Editing a minibinder against a PepSY-like domain protein

The target, a beta-lactamase-inhibitor-like PepSY-like domain-containing protein from Pseudomonadota: MRWIIAPMLIAATAACSPSTTPADNVEAPIANGILPAGPVTNTTHLAPDALAPELVALIERSVPGMVIGDVERKEREGRIYLDVEGKRPDGSDVELDVLQEGANWRLVEIQRDIAWDHAPAAVTAAARAAPGAFVPERVIESTQTDGSVIYELFAPGHADEPMMEVRLRGGKAEVLDARSPH

The starting design, a helical minibinder of 92 residues: DDDDDEDRREAREVFRRAEDFFFELIDLAEALGLDEDDVLHQYARFKRFYRNRYEYGEGGPRGYTAESVRRDFADFIADNPELAPLAAELLA

Predicted complex (target, then binder):
């Protein structure tokens, strides 16, 4: 993790800090307690043949020819969120995030890994022109419901989060300052 | 290795608790005047961070733990200041 240079504080023998409650400053005071005390999300896995026909149709329209692999079903308070993973016909990985509210299914996001040289030319040009440009070792293409596409670029040695995001909309690429050093 | 498996289980548990926060925001979005699509996109982005660190990368960053996931969630809240009051309220 590139922002967290210090190792986990679990190795208490190496760094002798006072027994004061550093959690007040290290963890934001709300971080430990920001999670609800109420019902937790119920997580199960579904076989691809257990999916509702309407959902299968949505998946096929969104990613033609997808071979569905793992489906993780998350339910909380009657709301159902599905994480649908699989392979495209060319063998590449793809994931759909889908929300069910009542009788309707809503596509939230389509994500797939792509080769950097397969990214749209506008995206690669914008990324190369940006300050601190690099050749990504991993690229995730994320298709949004509004028709825009976000490209997450992972620098060599920084696999845990993208160093640059580029939004493509209407053929125009824009480098987003999605990461803040704070 | 059993230690690595336990670290992944603990990190997953913290991640699932953070998911409960996002789903609570989705459930409350209309009442709070939030755009539900924006909340869903923020959750999807947070889920991508978790998956990149803990689930997709064979040979991914070593040493990721429950504390790492907690810190990433806190950083997410800090980067989205409109959510900070809601996070405090959900803790009450």

The site lies mainly on the target's strands and adjoining loops. Binder helix 1 faces a basic stretch formed by target Lys74, Arg76 and Arg79. Helix 2 crosses a hydrophobic patch of target Tyr81, Leu99 and Val108, then an acidic surface that includes Asp83, Glu95, Asp97, Glu109 and Glu152. Helices 3 and 4 touch the target around Ile34.

All structures and binding changes described here are computational predictions rather than experimental observations. Each round edits the reference, meaning the best design so far, and is compared with it.

Round 1. E36I has a positive predicted effect. In helix 2, binder Glu36 forms salt bridges with target Arg79 and Arg106 but also sits near the like-charged Glu101. Ile36 only grazes those residues and Leu99. The binder shifts, bringing its Arg16 and Asp20 against target Pro39 and letting Asp20 hydrogen-bond to the Val40 backbone. Relief of the repulsion and the closer fit of helix 1 may together outweigh the lost salt bridges. This design becomes the reference.

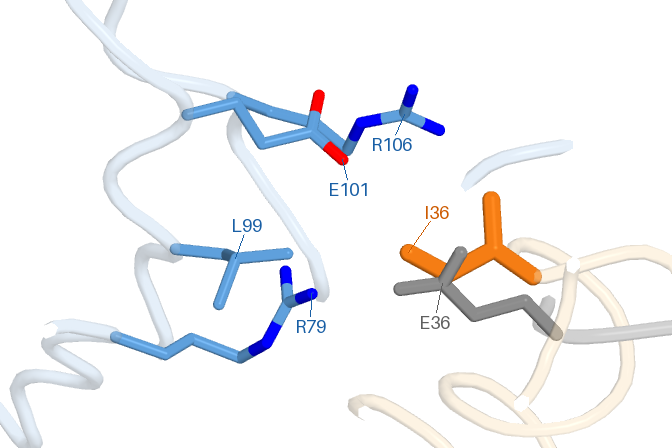
E36I beside target Arg79, Leu99, Glu101 and Arg106, with the old side chain gray, the new one orange and target residues blue. Throughout, dashed lines are the polar contacts of just the one model drawn; the text counts only contacts that most of the models share.

Round 2. K47S scores below the reference. Binder Lys47 reaches from helix 2 to target Asp83, Glu95 and Asp97, forming salt bridges despite the nearby target Lys74. Ser47 makes no lasting contact, and helix 1 loses contacts with target Pro36 and Pro39 as the binder moves. Serine is probably too short, as well as uncharged, to engage this acidic cluster. Lys47 stays.

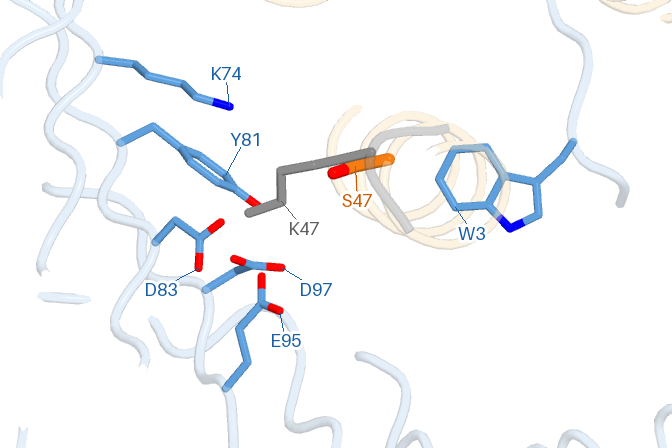
K47S with target Lys74, Tyr81, Asp83, Glu95 and Asp97.

Round 3. A18I is expected to enhance affinity. Neither alanine nor isoleucine at this helix 1 position keeps a steady contact with the target. The binder resettles, losing the packing of its Asn52 on target Phe154 and the salt bridge from its Arg53 to target Glu161. The contacts do not explain the gain, though a larger hydrophobic side chain might improve the binder's internal packing. Ile18 joins Ile36 in the reference.

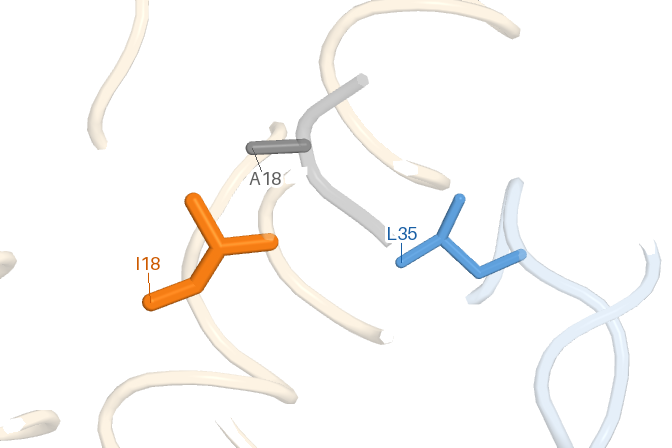
A18I with target Leu35.

Round 4. With Q42E, predicted binding is weaker. Binder Gln42 in helix 2 has no persistent target contact, whereas Glu42 rests against target Ile4. In the shifted complex, binder Tyr43 hydrogen-bonds to target Lys74, Arg53 regains Glu161, and Phe49 moves from target Glu161 to Pro162. None of this obviously accounts for the decline, although added negative charge may be unwelcome on a helix facing so many acids. The edit is dropped.

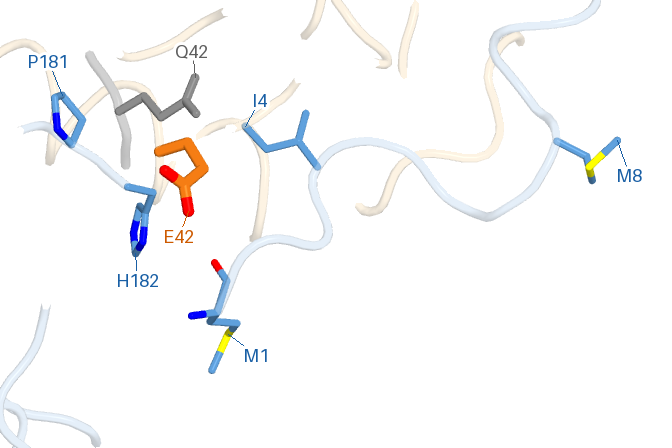
Q42E with target Met1, Ile4, Met8, Pro181 and His182.

Round 5. I26E+D35Q+H41A+D79L scores far below the reference. The variant cannot be placed on the target with confidence, so only the old contacts are informative. Binder Ile26 packs against target Arg79, and His41 packs against target Leu9 and hydrogen-bonds to Gln144. Asp35, in a binder loop, has no steady contact, and Asp79 in helix 3 just brushes target Arg179. Losing the Ile26 and His41 contacts could matter, as could disturbing the fold, but the edits cannot be separated. None is kept.

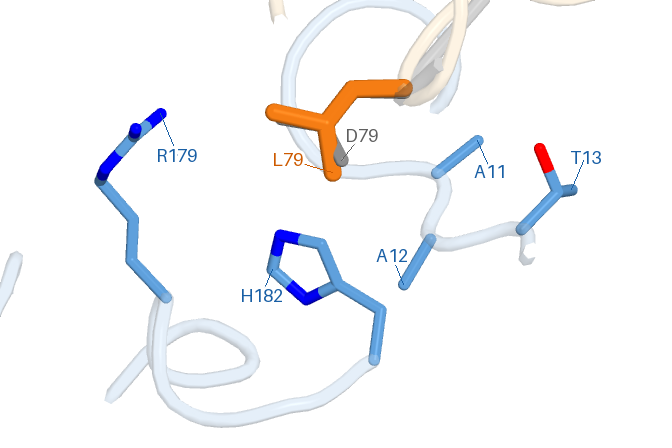
D79L, with the variant overlaid on the earlier design's pose, near target Ala11, Ala12, Thr13, Arg179 and His182.

Round 6. For Y43H+P85A+E89Q+L90A, the predicted effect is negative. Binder His43 packs against target Tyr81, as the tyrosine does. In helix 4, Ala85 trades the proline's faint contact with target Asn32 for packing on Pro22. Binder Glu89 lies against target Gly33 and Leu35, and Leu90 against Leu35, but their replacements hold neither. The binder moves, and its Phe73 and Leu91 find new contacts nearby. The rearranged helix 4 surface may be responsible, though no single edit can be blamed. The reference is unchanged.

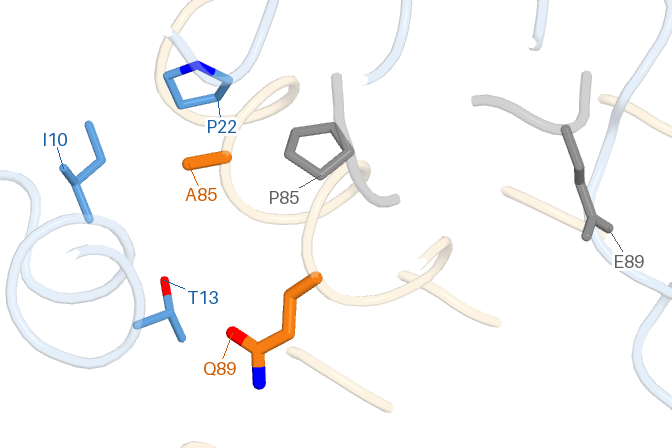
E89Q and P85A, with the old binder overlaid on the new pose, near target Ile10, Thr13 and Pro22.

Round 7. R48L is expected to reduce affinity sharply. Binder Arg48 in helix 2 forms salt bridges with target Glu109 and Glu152 and packs against Gln111. Leu48 packs against Gln111 and Glu152 but offers the carboxylates no charge. Binder Arg45 picks up Glu152 in the shifted complex, apparently without making up the loss. The size of the drop from this one edit suggests that the position needs charge pairing as well as bulk. Arg48 is retained.

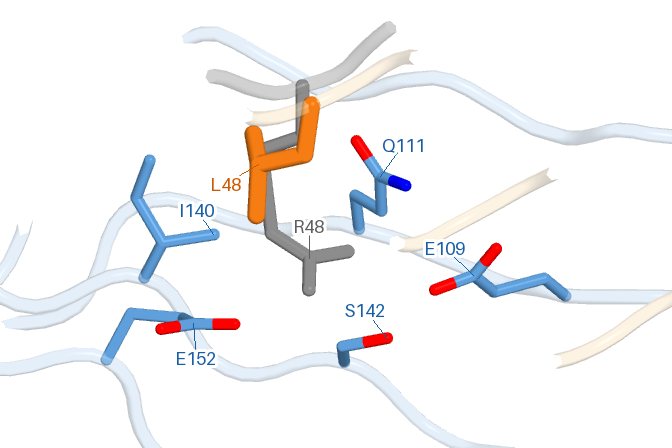
R48L with target Glu109, Gln111, Ile140, Ser142 and Glu152.

Round 8. E89R gives weaker predicted binding. Binder Glu89 packs against target Gly33 and Leu35, while Arg89 finds no steady partner. The binder shifts and gains polar contacts through Tyr43, Asn52 and Arg53, but its Arg17 loses a hydrogen bond to the target Pro36 backbone and its Leu40 leaves Tyr81. Since the old contact is not a salt bridge, the cost may come from this wider movement. Glu89 remains.

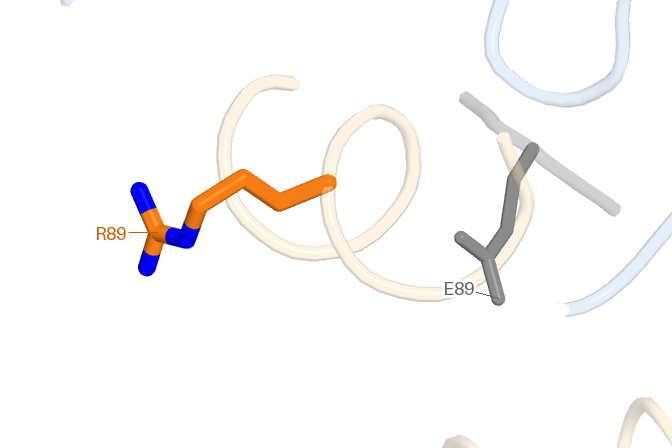
E89R, with the old binder overlaid on the new pose and no target residue close enough to draw.

Round 9. H41E+R62E+F73L+P85A scores above the reference. Binder His41 contacts target Leu9 and Gln144, whereas Glu41 packs against Thr145 and hydrogen-bonds to both its side chain and its backbone. A carboxylate suits such donors, even with target Asp146 close by. Binder position 62, in a loop, contacts the target neither before nor after, Leu73 gains only a light touch on target Leu35, and Ala85 loses the proline's slight contact with Asn32.

As the binder shifts, its Asp20 packs against target Arg76 while Asp27 lets go of that arginine. Binder Glu30 pairs with target Arg79, and Tyr43 hydrogen-bonds to Lys74. Glu41 makes the clearest new contacts among the edited residues, but its contribution is not isolated. All four edits are carried forward.

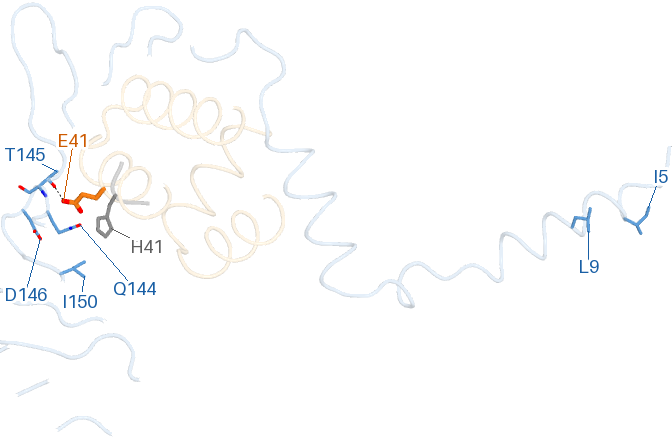
H41E with target Leu9, Gln144, Thr145 and Asp146.

Round 10. The predicted effect of D27E is negative. Binder Asp27 in helix 1 pairs with target Arg79, close to the like-charged Glu77. The longer Glu27 pairs with Arg76 instead, and binder Asp20 loses both its salt bridge and its packing with Arg76. The charge is the same, so the extra reach probably upsets how the binder's acids share these arginines. New helix 2 contacts do not appear to compensate, and Asp27 stays.

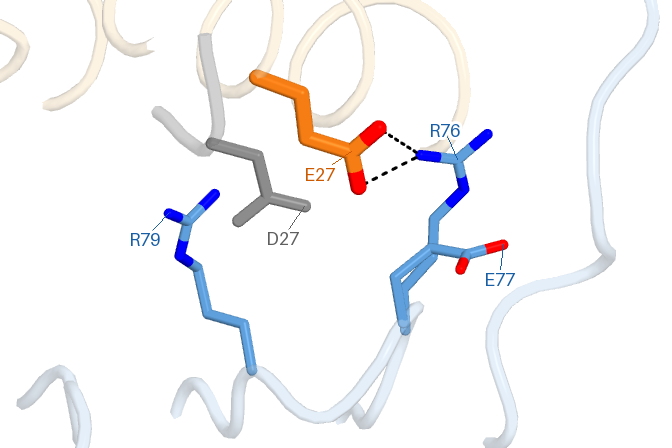
D27E with target Arg76, Glu77 and Arg79.

Round 11. Predicted binding is much weaker with R16Q+F21L+R70T+L73V. In helix 1, binder Arg16 forms a salt bridge with target Glu72, while neutral Gln16 merely grazes Thr41 and Thr43. Leu21 keeps the phenylalanine's packing on target Pro36 and adds Met8. In helix 3, Thr70 and Val73 lose marginal contacts with target Ala31, Asn32 and Leu35. The binder moves, breaking the links from its Asp20 to target Arg76 and from its Tyr43 to Lys74. A loosened helix 1 is a plausible cause, but which edit matters is unresolved. The set is discarded.

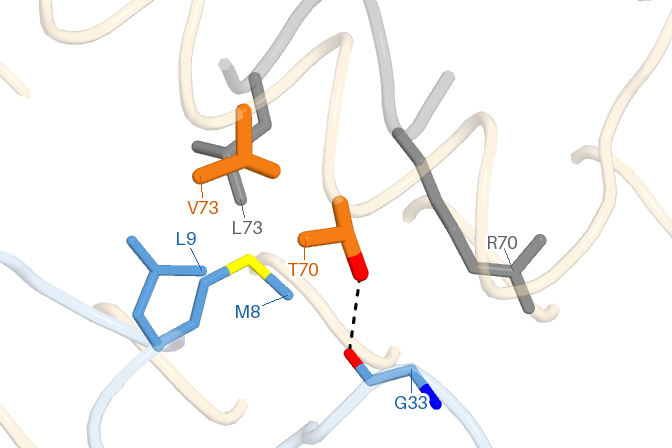
R70T and L73V, with the old binder overlaid on the new pose, near target Met8, Leu9 and Gly33.

Round 12. E24D scores about level with the reference. Binder Glu24 in helix 1 packs against target Arg76 and forms a salt bridge with it, near the like-charged Glu77. Asp24 keeps the salt bridge, giving up the packing but also the approach to Glu77. Those changes may roughly cancel. The reference keeps Glu24.

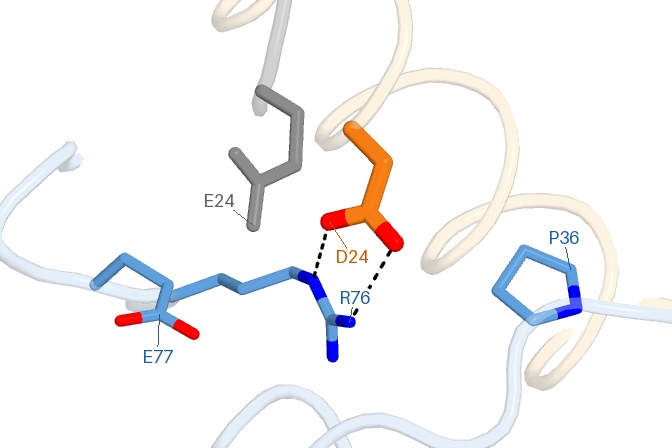
E24D with target Pro36, Arg76 and Glu77.

Round 13. E41R+Y43H+Y50F+A66P has a strongly negative predicted effect. Binder Arg41 packs against target Gln144 and still hydrogen-bonds to Thr145, but lacks the glutamate's backbone bond and packing there. His43 stays on target Tyr81 without the tyrosine's hydrogen bond to Lys74. Binder positions 50 and 66 have no steady contact either way, although proline could distort helix 3. Binder Lys47 also loses target Glu95, and Arg51 loses Asp83. Any of these changes could contribute, and none of the edits is adopted.

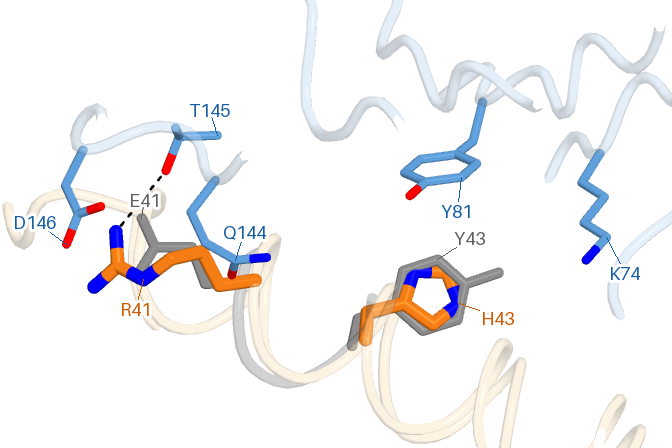
E41R and Y43H with target Lys74, Tyr81, Gln144, Thr145 and Asp146.

Round 14. D7A leaves predicted binding essentially unchanged. Neither side chain at this early helix 1 position holds a target contact, which fits a position with little role in the interface. The reference keeps Asp7.

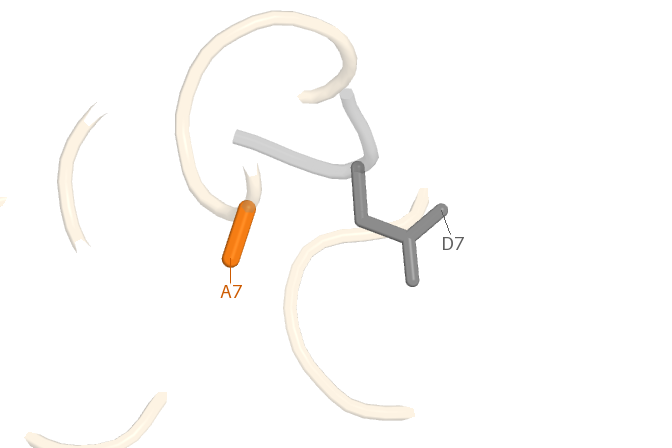
D7A, with the old binder overlaid on the new pose and no target residue near enough to show.

Round 15. L40F is expected to reduce affinity. Binder Leu40 in helix 2 fits against target Tyr81, Leu99 and Val108. Phe40 keeps Tyr81 and Leu99 but contacts Arg79 in place of Val108. Binder Phe23 loses target Lys74, and target Arg76 passes from binder Asp20 to Asp27. The ring seems to fit the patch less well and to disturb neighbouring helix 1. Leu40 stays.

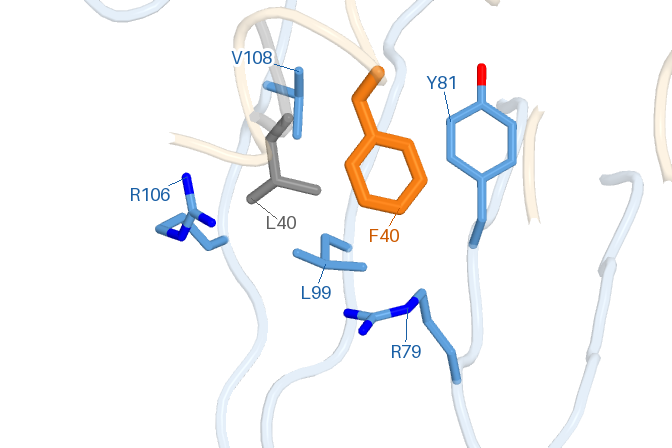
L40F with target Arg79, Tyr81, Leu99, Arg106 and Val108.

The best design is the reference from round 9, carrying A18I+E36I+H41E+R62E+F73L+P85A. Its interface is modelled with confidence, and its predicted binding is far stronger than that of the starting design.

Final sequence: DDDDDEDRREAREVFRRIEDFFFELIDLAEALGLDIDDVLEQYARFKRFYRNRYEYGEGGPEGYTAESVRRDLADFIADNPELAALAAELLA

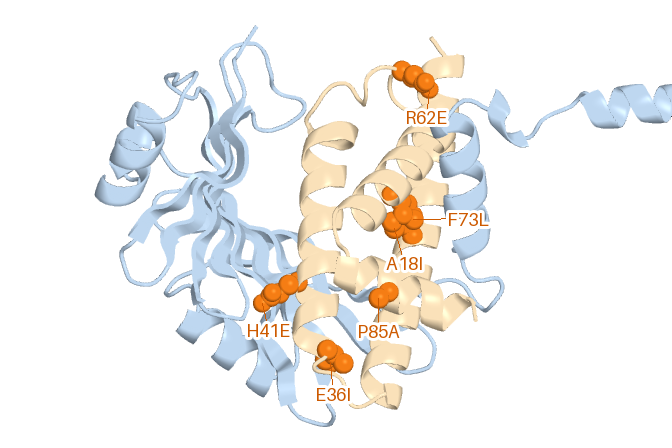
The whole final complex, with the target pale blue, the binder pale orange and the side chains that differ from the start shown as orange spheres.

The predictions favor a binder whose charges complement each part of the site. Helix 2 needs long basic side chains: Arg48 for target Glu109 and Glu152, and Lys47 for Asp83, Glu95 and Asp97. The unedited Arg51 adds salt bridges to the same acidic surface. Helix 1 answers target Lys74, Arg76 and Arg79 with acids at binder positions 19, 20, 24, 27 and 30. Aspartate is preferred at 27, while either acid serves at 24.

Between these regions, the predictions favor leucine at binder position 40 on the hydrophobic patch and isoleucine over glutamate at 36, with Phe23 and Tyr43 against target Tyr81. Glu41 at target Thr145 and Arg16 at target Glu72 look useful, but are judged only within combined edits. Isoleucine is favored at binder position 18 despite having no steady contact.

The changes to avoid are neutral side chains at binder positions 47 and 48, phenylalanine at 40, glutamate at 27 or 42, and arginine at 89. Breaking the salt bridge between binder Asp20 and target Arg76 also warrants caution, since it repeatedly accompanies weaker predicted binding.